# Nanobody variants against an NADPH-dependent ferric siderophore reductase

The nanobody covers a patch of β-strands and adjoining loops on a gammaproteobacterial NADPH-dependent ferric siderophore reductase. Exposed hydrophobic side chains lie there among arginines, lysines and acidic residues. All structures and effects described here come from computed models of the interface, not from measurements.

Target sequence: MIRLFRSRELPGETQAPVIEQVRHELRMRRLRVKDRQQLTPNMIRIVLEGDDLKGFTSQSPDDHVKVFLPQVSGEPAKRDYTPRRFDAQNNELTLDFAVHDAGPATAWAMLAQPGDWIDIGGPRASQKISGDIRHWLLIGDETALPAIARRIEELGNDDQVTALVSIAEDGDQQTFSSRAVLDSHWLTRESSARTDAIIEHLNSLALPPQTFCWIAGESSMVRSVRQYLLNERGISKPWIKASGYWKEGHADSAEHNL

Starting nanobody: EVQLVESGGGVVQPGGSLRLSCAASGFNLGEVIMYWYRQAAGIERELIASISSEGGKIYVDSVKGRFTISRDNSENTMYLQMNSLRAEDTGLYYCARILVGEDSDSFFYFYWGQGTLVTVSS

The predicted pose of the binder on its target:
Amino acid sequence: MIRLFRSRELPGETQAPVIEQVRHELRMRRLRVKDRQQLTPNMIRIVLEGDDLKGFTSQSPDDHVKVFLPQVSGEPAKRDYTPRRFDAQNNELTLDFAVHDAGPATAWAMLAQPGDWIDIGGPRASQKISGDIRHWLLIGDETALPAIARRIEELGNDDQVTALVSIAEDGDQQTFSSRAVLDSHWLTRESSARTDAIIEHLNSLALPPQTFCWIAGESSMVRSVRQYLLNERGISKPWIKASGYWKEGHADSAEHNL
Amino acid sequence: EVQLVESGGGVVQPGGSLRLSCAASGFNLGEVIMYWYRQAAGIERELIASISSEGGKIYVDSVKGRFTISRDNSENTMYLQMNSLRAEDTGLYYCARILVGEDSDSFFYFYWGQGTLVTVSS
């Protein structure tokens, strides 16, 4: 017997996502560059190591660590980066640096060598997503790609995930390690704005019930894609998490949880 | 209460030496990253050297080979040995650490001592 009506929005039948914040001990750590790898034309992987990673924890793919970048004068520049991978056995932390501007973090990553030191802080907290999620829709640009890749790696056999990633050139595509059923879409930017290409592609995608939409990258793109999903595709607010990681024309802007 | 007190500044001739001290209270300086900055008149502070909790030392190129950062954890004091001093080394020298605030996006900030003046002149 199939029940055709639901009264009072019973939580046990379909549970909307809940985001719970788990706080961590916040401290500064000085780490040493163990390895530098050009992962793609516009992505540099830095593996950091050191005993100062004892007690480091990151429980969500979109956690942030603050990277402190020395400047010629003034206080260090501070930039948020995804803890792409943490290996507690070897005390290794991997950060992926998208080459998307001429800022101090990109400059540092382009010149970093094994043995160089860098200071990081955090993460302050993890935002853990739970609920009756059947499909993950992960949308972003190169700056979101580390978090997207980590989310995909952490999903299990019973999960479904669609990744929609705006990239500067075809060579920036990555191969994801996934146990989940994965559908990857790579949008190479031409002369048009990335927002239009993403929304055009989303028009062709089916969004089954219980799809969680995760959006990160350039702030105006994130805002527009969020509005499109709310207004044109009928996605309700608990099923969207949107974060501006950077803003065109602004060197150190971030807008979390739009 | 966190305090940082610099001392050891003074007037010295070019080629001379000074040893600066940074006495810390309210925390164990051996457990955090400690910094030396300097500020010449009319310009922003610039990093000189730093020392990590593990003892790792970093120097900017302009002082490398001339300055030595060190610490004595039993006295909770950091030092900067400055040799072969030059006129461009003149300025206020600050020690600093990064403190953790509770705000979501501005949770790391520098805490500074009052500075000690170094003058390199003939």

Numbering is sequential along each chain and follows no antibody scheme. At the start, the binder's CDR1 and CDR2 loops meet target R30, W117 and D119, its CDR3 reaches target L26, F68 and R124, and its framework touches target G74 and E75. Each design is compared with the baseline, the best variant up to that point.

## Design 1: F107W

F107W, in CDR3, is predicted to bind far more tightly. The phenylalanine rests against target L26 and R124. Tryptophan keeps both and also reaches target H64, V65, K66, G122 and P123, while the backbone of binder D105 gains a hydrogen bond to K66. The larger indole probably covers this junction of strand and loops more completely. The mutation enters the baseline.

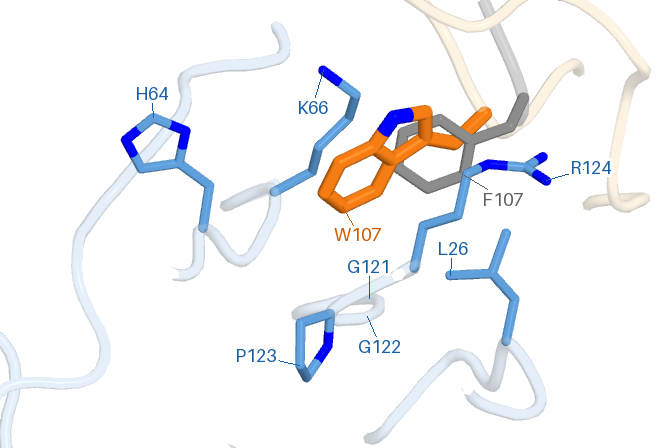
F107W among target L26, H64, K66 and R124, with the old side chain gray, the new one orange and target residues blue. In every panel, a dashed line is a polar contact in that particular model; some don't hold up in repeat predictions, and the text doesn't count them.

## Design 2: G101D/E102Y

With G101D/E102Y in CDR3, computed binding goes up. Position 101 gives up its backbone hydrogen bond to target R124. However, where E102 has no stable partner, tyrosine lies against target R23, L26 and R124 and hydrogen-bonds to the backbones of target H24 and R124. The binder's backbone at 102 and 104 also bonds to R124. These contacts point to the tyrosine, but neither mutation is tested alone. Both are carried forward.

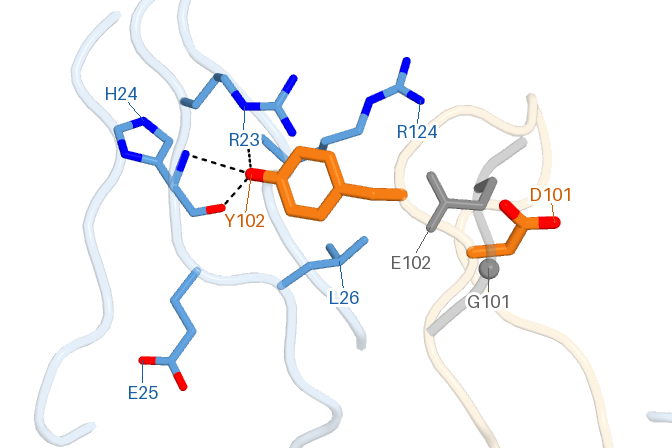
G101D/E102Y near target R23, H24, L26 and R124, with the old binder laid onto the new pose.

## Design 3: I33W/Y102E

I33W/Y102E ranks far worse, and the complex cannot be modelled reliably. In the baseline, I33 of CDR1 sits against target M28 and R30, and Y102 engages the target loops around L26 and R124. Crowding at 33, loss of the ring at 102, or both could be responsible. The baseline stands.

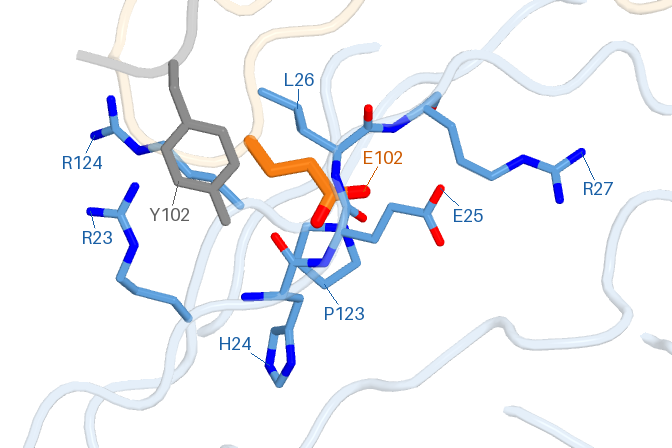
Y102E near target R23, H24, L26 and R124, with the variant laid onto the earlier design's pose.

## Design 4: I58D

The CDR2 mutation I58D is predicted to be roughly neutral. Isoleucine leans on target R30 and W117, whereas aspartate only grazes them, and binder G56 loses its backbone hydrogen bond to R30. Either those contacts contribute little, or a negative charge near the arginine offsets their loss. I58 is retained.

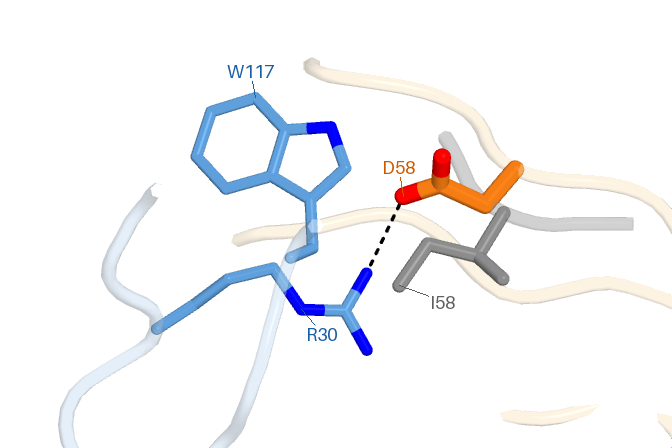
I58D beside target R30 and W117.

## Design 5: I33V

Computed binding goes down with I33V. Isoleucine spans target M28 and R30, but valine, one carbon smaller, keeps only R30 of the two. The extra reach toward the methionine appears useful, and I33 stays.

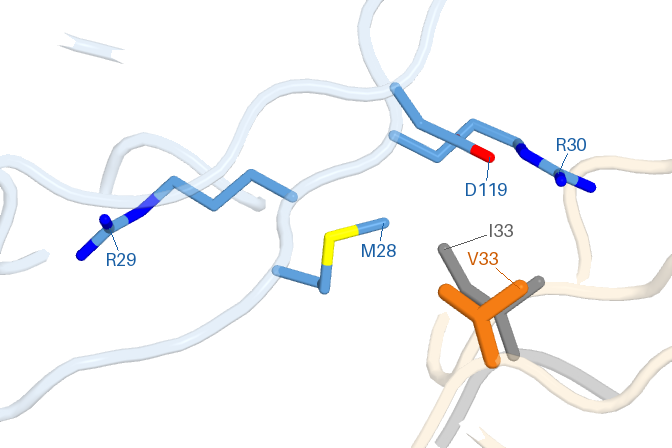
I33V with target M28, R29, R30 and D119.

## Design 6: G56I

The G56I variant is expected to be a stronger binder. Glycine at this CDR2 position offers only a backbone hydrogen bond to target R30. Isoleucine preserves it and adds side-chain contact with target R30 and W117, plausibly burying nonpolar surface that glycine leaves open. In the framework, binder E44 also gains a hydrogen bond to target S73. G56I joins the baseline.

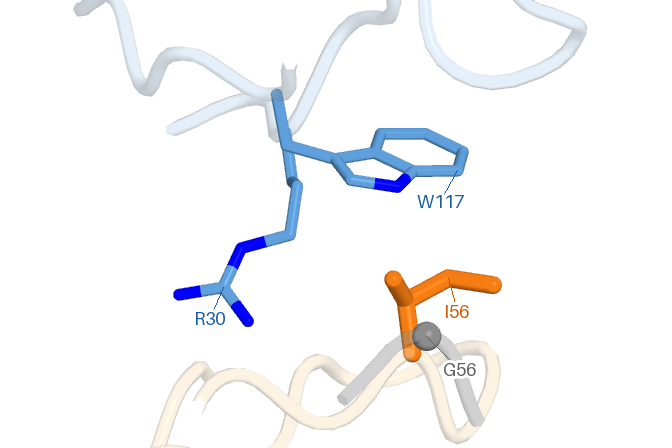
G56I beside target R30 and W117.

## Design 7: W107D

W107D is predicted to bind more weakly. Aspartate forms a salt bridge with target K66 and still touches R124, but it forfeits the indole's other contacts and sits near the like charge of target D80. Binder Y102 and D105 also lose their backbone hydrogen bonds to the target. An ion pair seems a poor substitute for broad aromatic coverage here, and W107 remains.

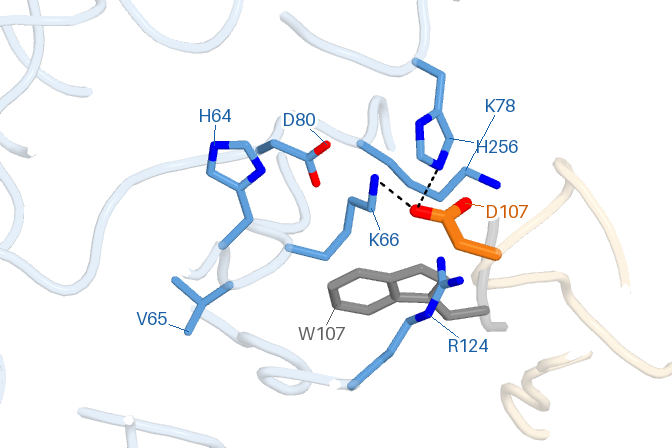
W107D among target H64, K66, K78, D80 and R124.

## Design 8: I56Y

I56Y ranks worse than the baseline. Like isoleucine, tyrosine contacts target R30 and W117 and keeps the backbone bond to R30, and it even adds a hydrogen bond to W117. The contacts therefore do not explain the decline. The mutation is dropped.

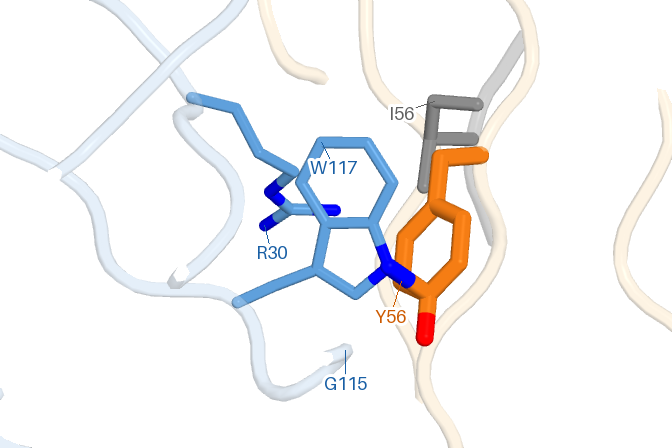
I56Y with target R30, G115 and W117.

## Design 9: I56V

I56V leaves computed binding about the same. Valine reproduces the backbone bond to target R30 and the contacts with R30 and W117, suggesting that a compact, β-branched side chain is enough here. The baseline keeps isoleucine.

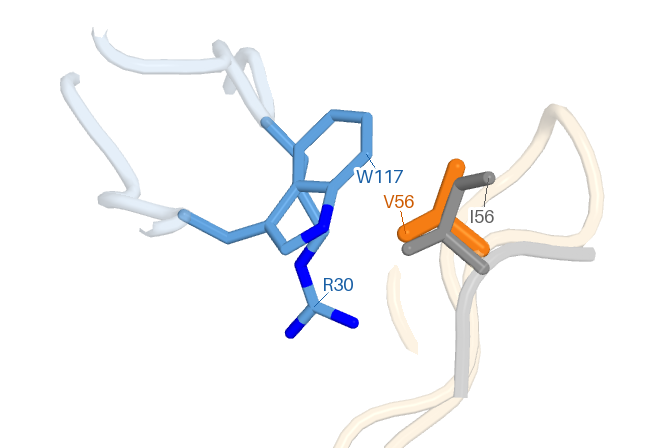
I56V beside target R30 and W117.

## Design 10: Y35F/I56L

Together, Y35F/I56L are predicted to be deleterious. In CDR1, Y35 only brushes target M28 and D119; phenylalanine settles against M28 but has no hydroxyl to offer the aspartate. Leucine keeps target W117 and the backbone bond to R30, yet no longer lies against that arginine. Binder I98 and F108 also lose contact with target F68 and M28, respectively. The cost cannot be assigned to either mutation, and neither is kept.

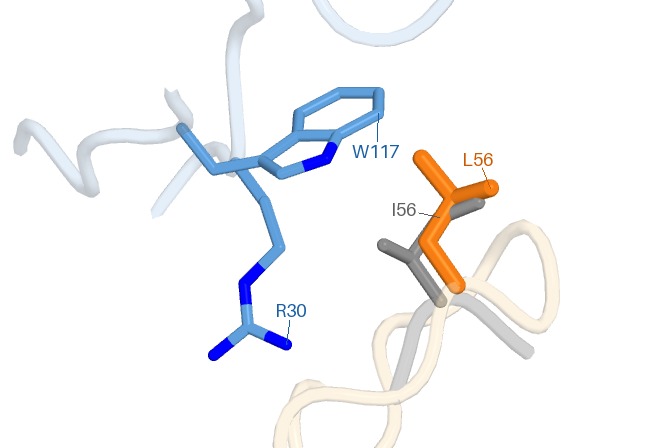
I56L beside target R30 and W117.

## Design 11: D105W

Computed binding goes down sharply with D105W in CDR3. The backbone hydrogen bond to target K66 survives, but the nanobody shifts: binder I33 leaves target R30 and D119, and binder E44 loses its bond to target S73. The loop may accommodate a large ring poorly, or may depend on the aspartate's charge. D105 stays.

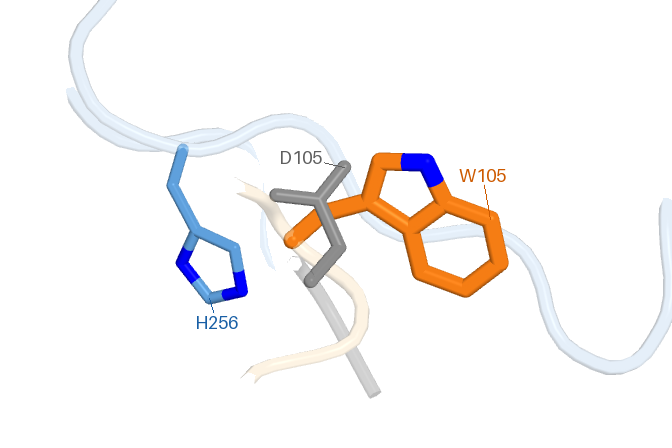
D105W with target H256.

## Design 12: I58Q/W107V

The I58Q/W107V variant is expected to be a much weaker binder, and it has no dependable modelled pose. It replaces both the isoleucine beside target R30 and W117 and the indole lying among target L26, K66 and R124. Earlier single mutations make position 107 the likelier cause, although this pair cannot establish that. The baseline is unchanged.

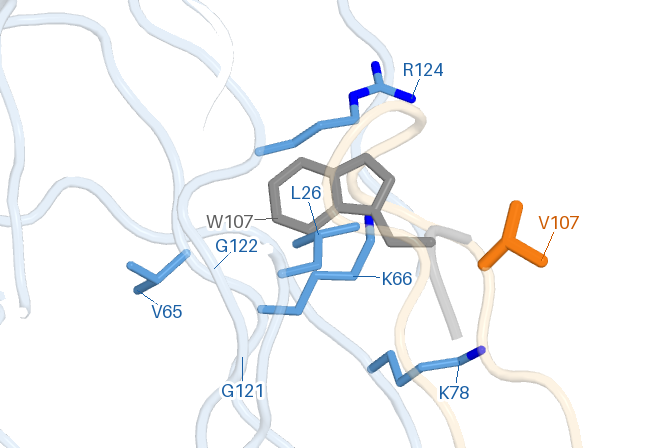
W107V near target L26, V65, K66 and R124, with the variant laid onto the earlier design's pose.

## Design 13: S106Y/W107Y

The CDR3 pair S106Y/W107Y ranks far worse. S106 lightly touches target K66 and K78, whereas Y106 finds no lasting partner. Y107 retains target L26, K66 and R124 and hydrogen-bonds to the backbones of H64 and R124, but lacks tryptophan's contacts with target V65, G122 and P123. The binder also moves on the target. This design alone cannot separate the two mutations, and both are discarded.

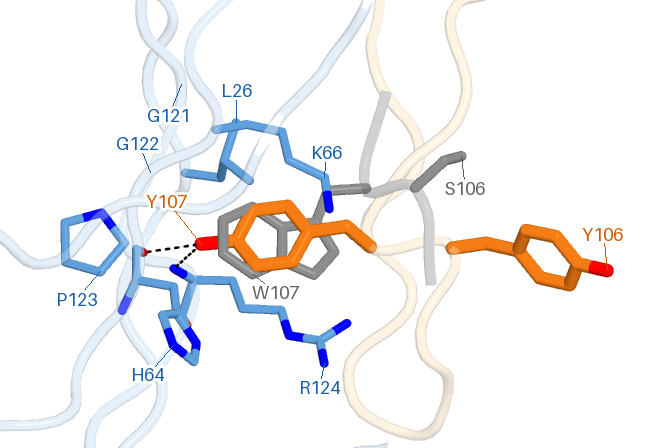
S106Y/W107Y among target L26, H64, K66 and R124.

## Design 14: S106Y

On its own, S106Y is predicted to bind far more weakly. Serine's light contacts with the target lysines again go unreplaced, and the binder shifts, drawing its I33 from target R30 and D119 toward E25 and R27. A small residue at 106 probably helps the loop seat. Because S106Y suffices for a large loss, the preceding design says little about W107Y. Serine is retained.

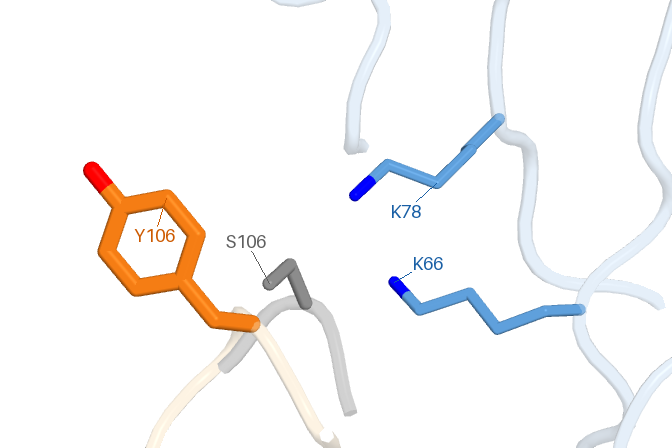
S106Y with target K66 and K78.

## Design 15: Y35K

Y35K is predicted to be strongly deleterious. Tyrosine skims target M28 and D119, while lysine only skims M28 and forms no salt bridge with the aspartate. The nanobody repositions, making new framework contacts with target P70, Q71 and V72 as binder I33 loses target R30 and D119. A flexible, charged chain may be unable to replace the ring's support. Y35 remains.

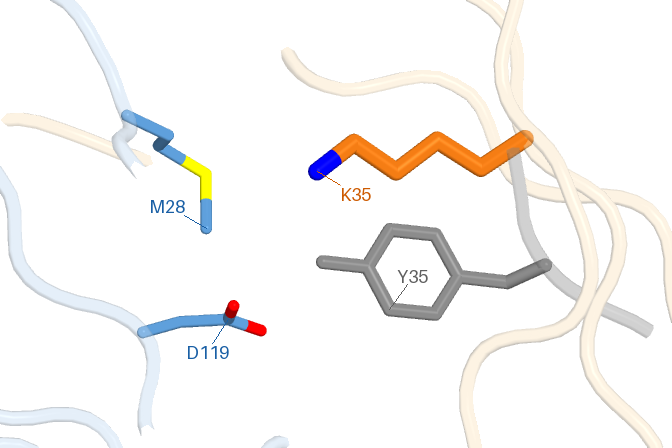
Y35K with target M28 and D119.

## Design 16: D105Y

With D105Y, the nanobody is expected to be a far weaker binder. The backbone bond to target K66 persists, while binder E44 and I58 lose contact with target S73 and W117, respectively. These distant changes hardly explain so large a drop, but the result matches D105W in suggesting that aspartate's size or charge matters. The mutation is not kept.

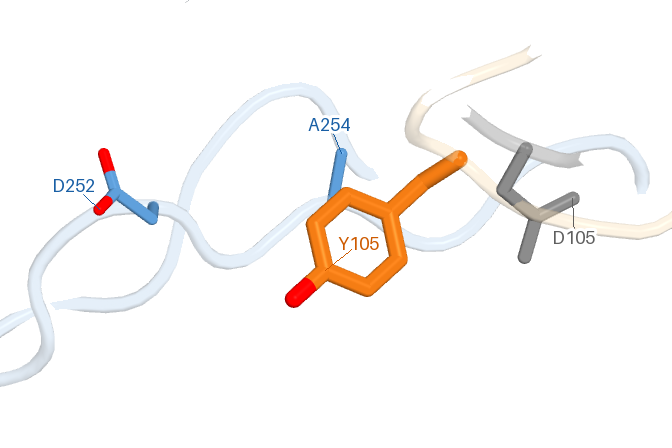
D105Y with target D252 and A254.

## Design 17: S52Q

S52Q, in CDR2, ranks worse. Both side chains touch target R30. Glutamine adds a hydrogen bond to target D52, and binder E54 no longer sits close to that like charge, but binder I33 loses target D119. The longer side chain may disturb the neighbouring fit enough to outweigh the polar gains. S52 stays.

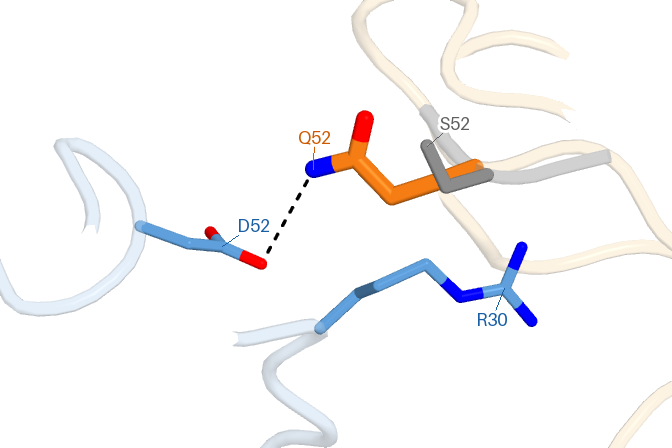
S52Q with target R30 and D52.

## The best design: G56I/G101D/E102Y/F107W

Design 6 is the best of the series. It ranks far better than the start, and its interface is predicted with confidence.

Final sequence: EVQLVESGGGVVQPGGSLRLSCAASGFNLGEVIMYWYRQAAGIERELIASISSEGIKIYVDSVKGRFTISRDNSENTMYLQMNSLRAEDTGLYYCARILVDYDSDSWFYFYWGQGTLVTVSS

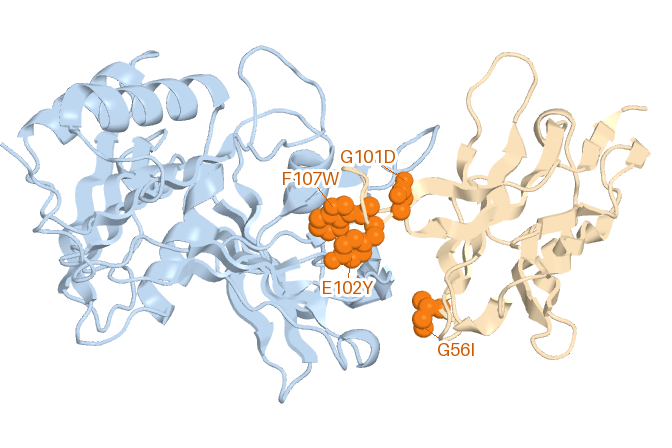
The final complex, with the target pale blue, the binder pale orange and the side chains of G56I/G101D/E102Y/F107W as orange spheres.

## What this target wants from a binder

The predictions favor an aromatic CDR3 spread over target L26, K66 and R124. Tryptophan at binder position 107 has the clearest support. Tyrosine at 102, introduced together with D101, combines ring contacts with hydrogen bonding. Binder I98, V100, F108 and F110 and the framework extend the interface, but their preferences are untested.

Around target M28, R30 and W117, the predictions favor branched aliphatic side chains on the binder: isoleucine over valine at 33, and either one at 56. Position 58 tolerates aspartate.

They also favor keeping binder Y35, S52, D105 and S106, even though these make only modest contact. The mutations to avoid are large aromatics at 105 or 106, lysine at 35, aspartate at 107, tyrosine at 56 and glutamine at 52. The last three each add a salt bridge or hydrogen bond and still lower computed binding, so a new polar contact is not in itself a reason to keep a mutation on this surface.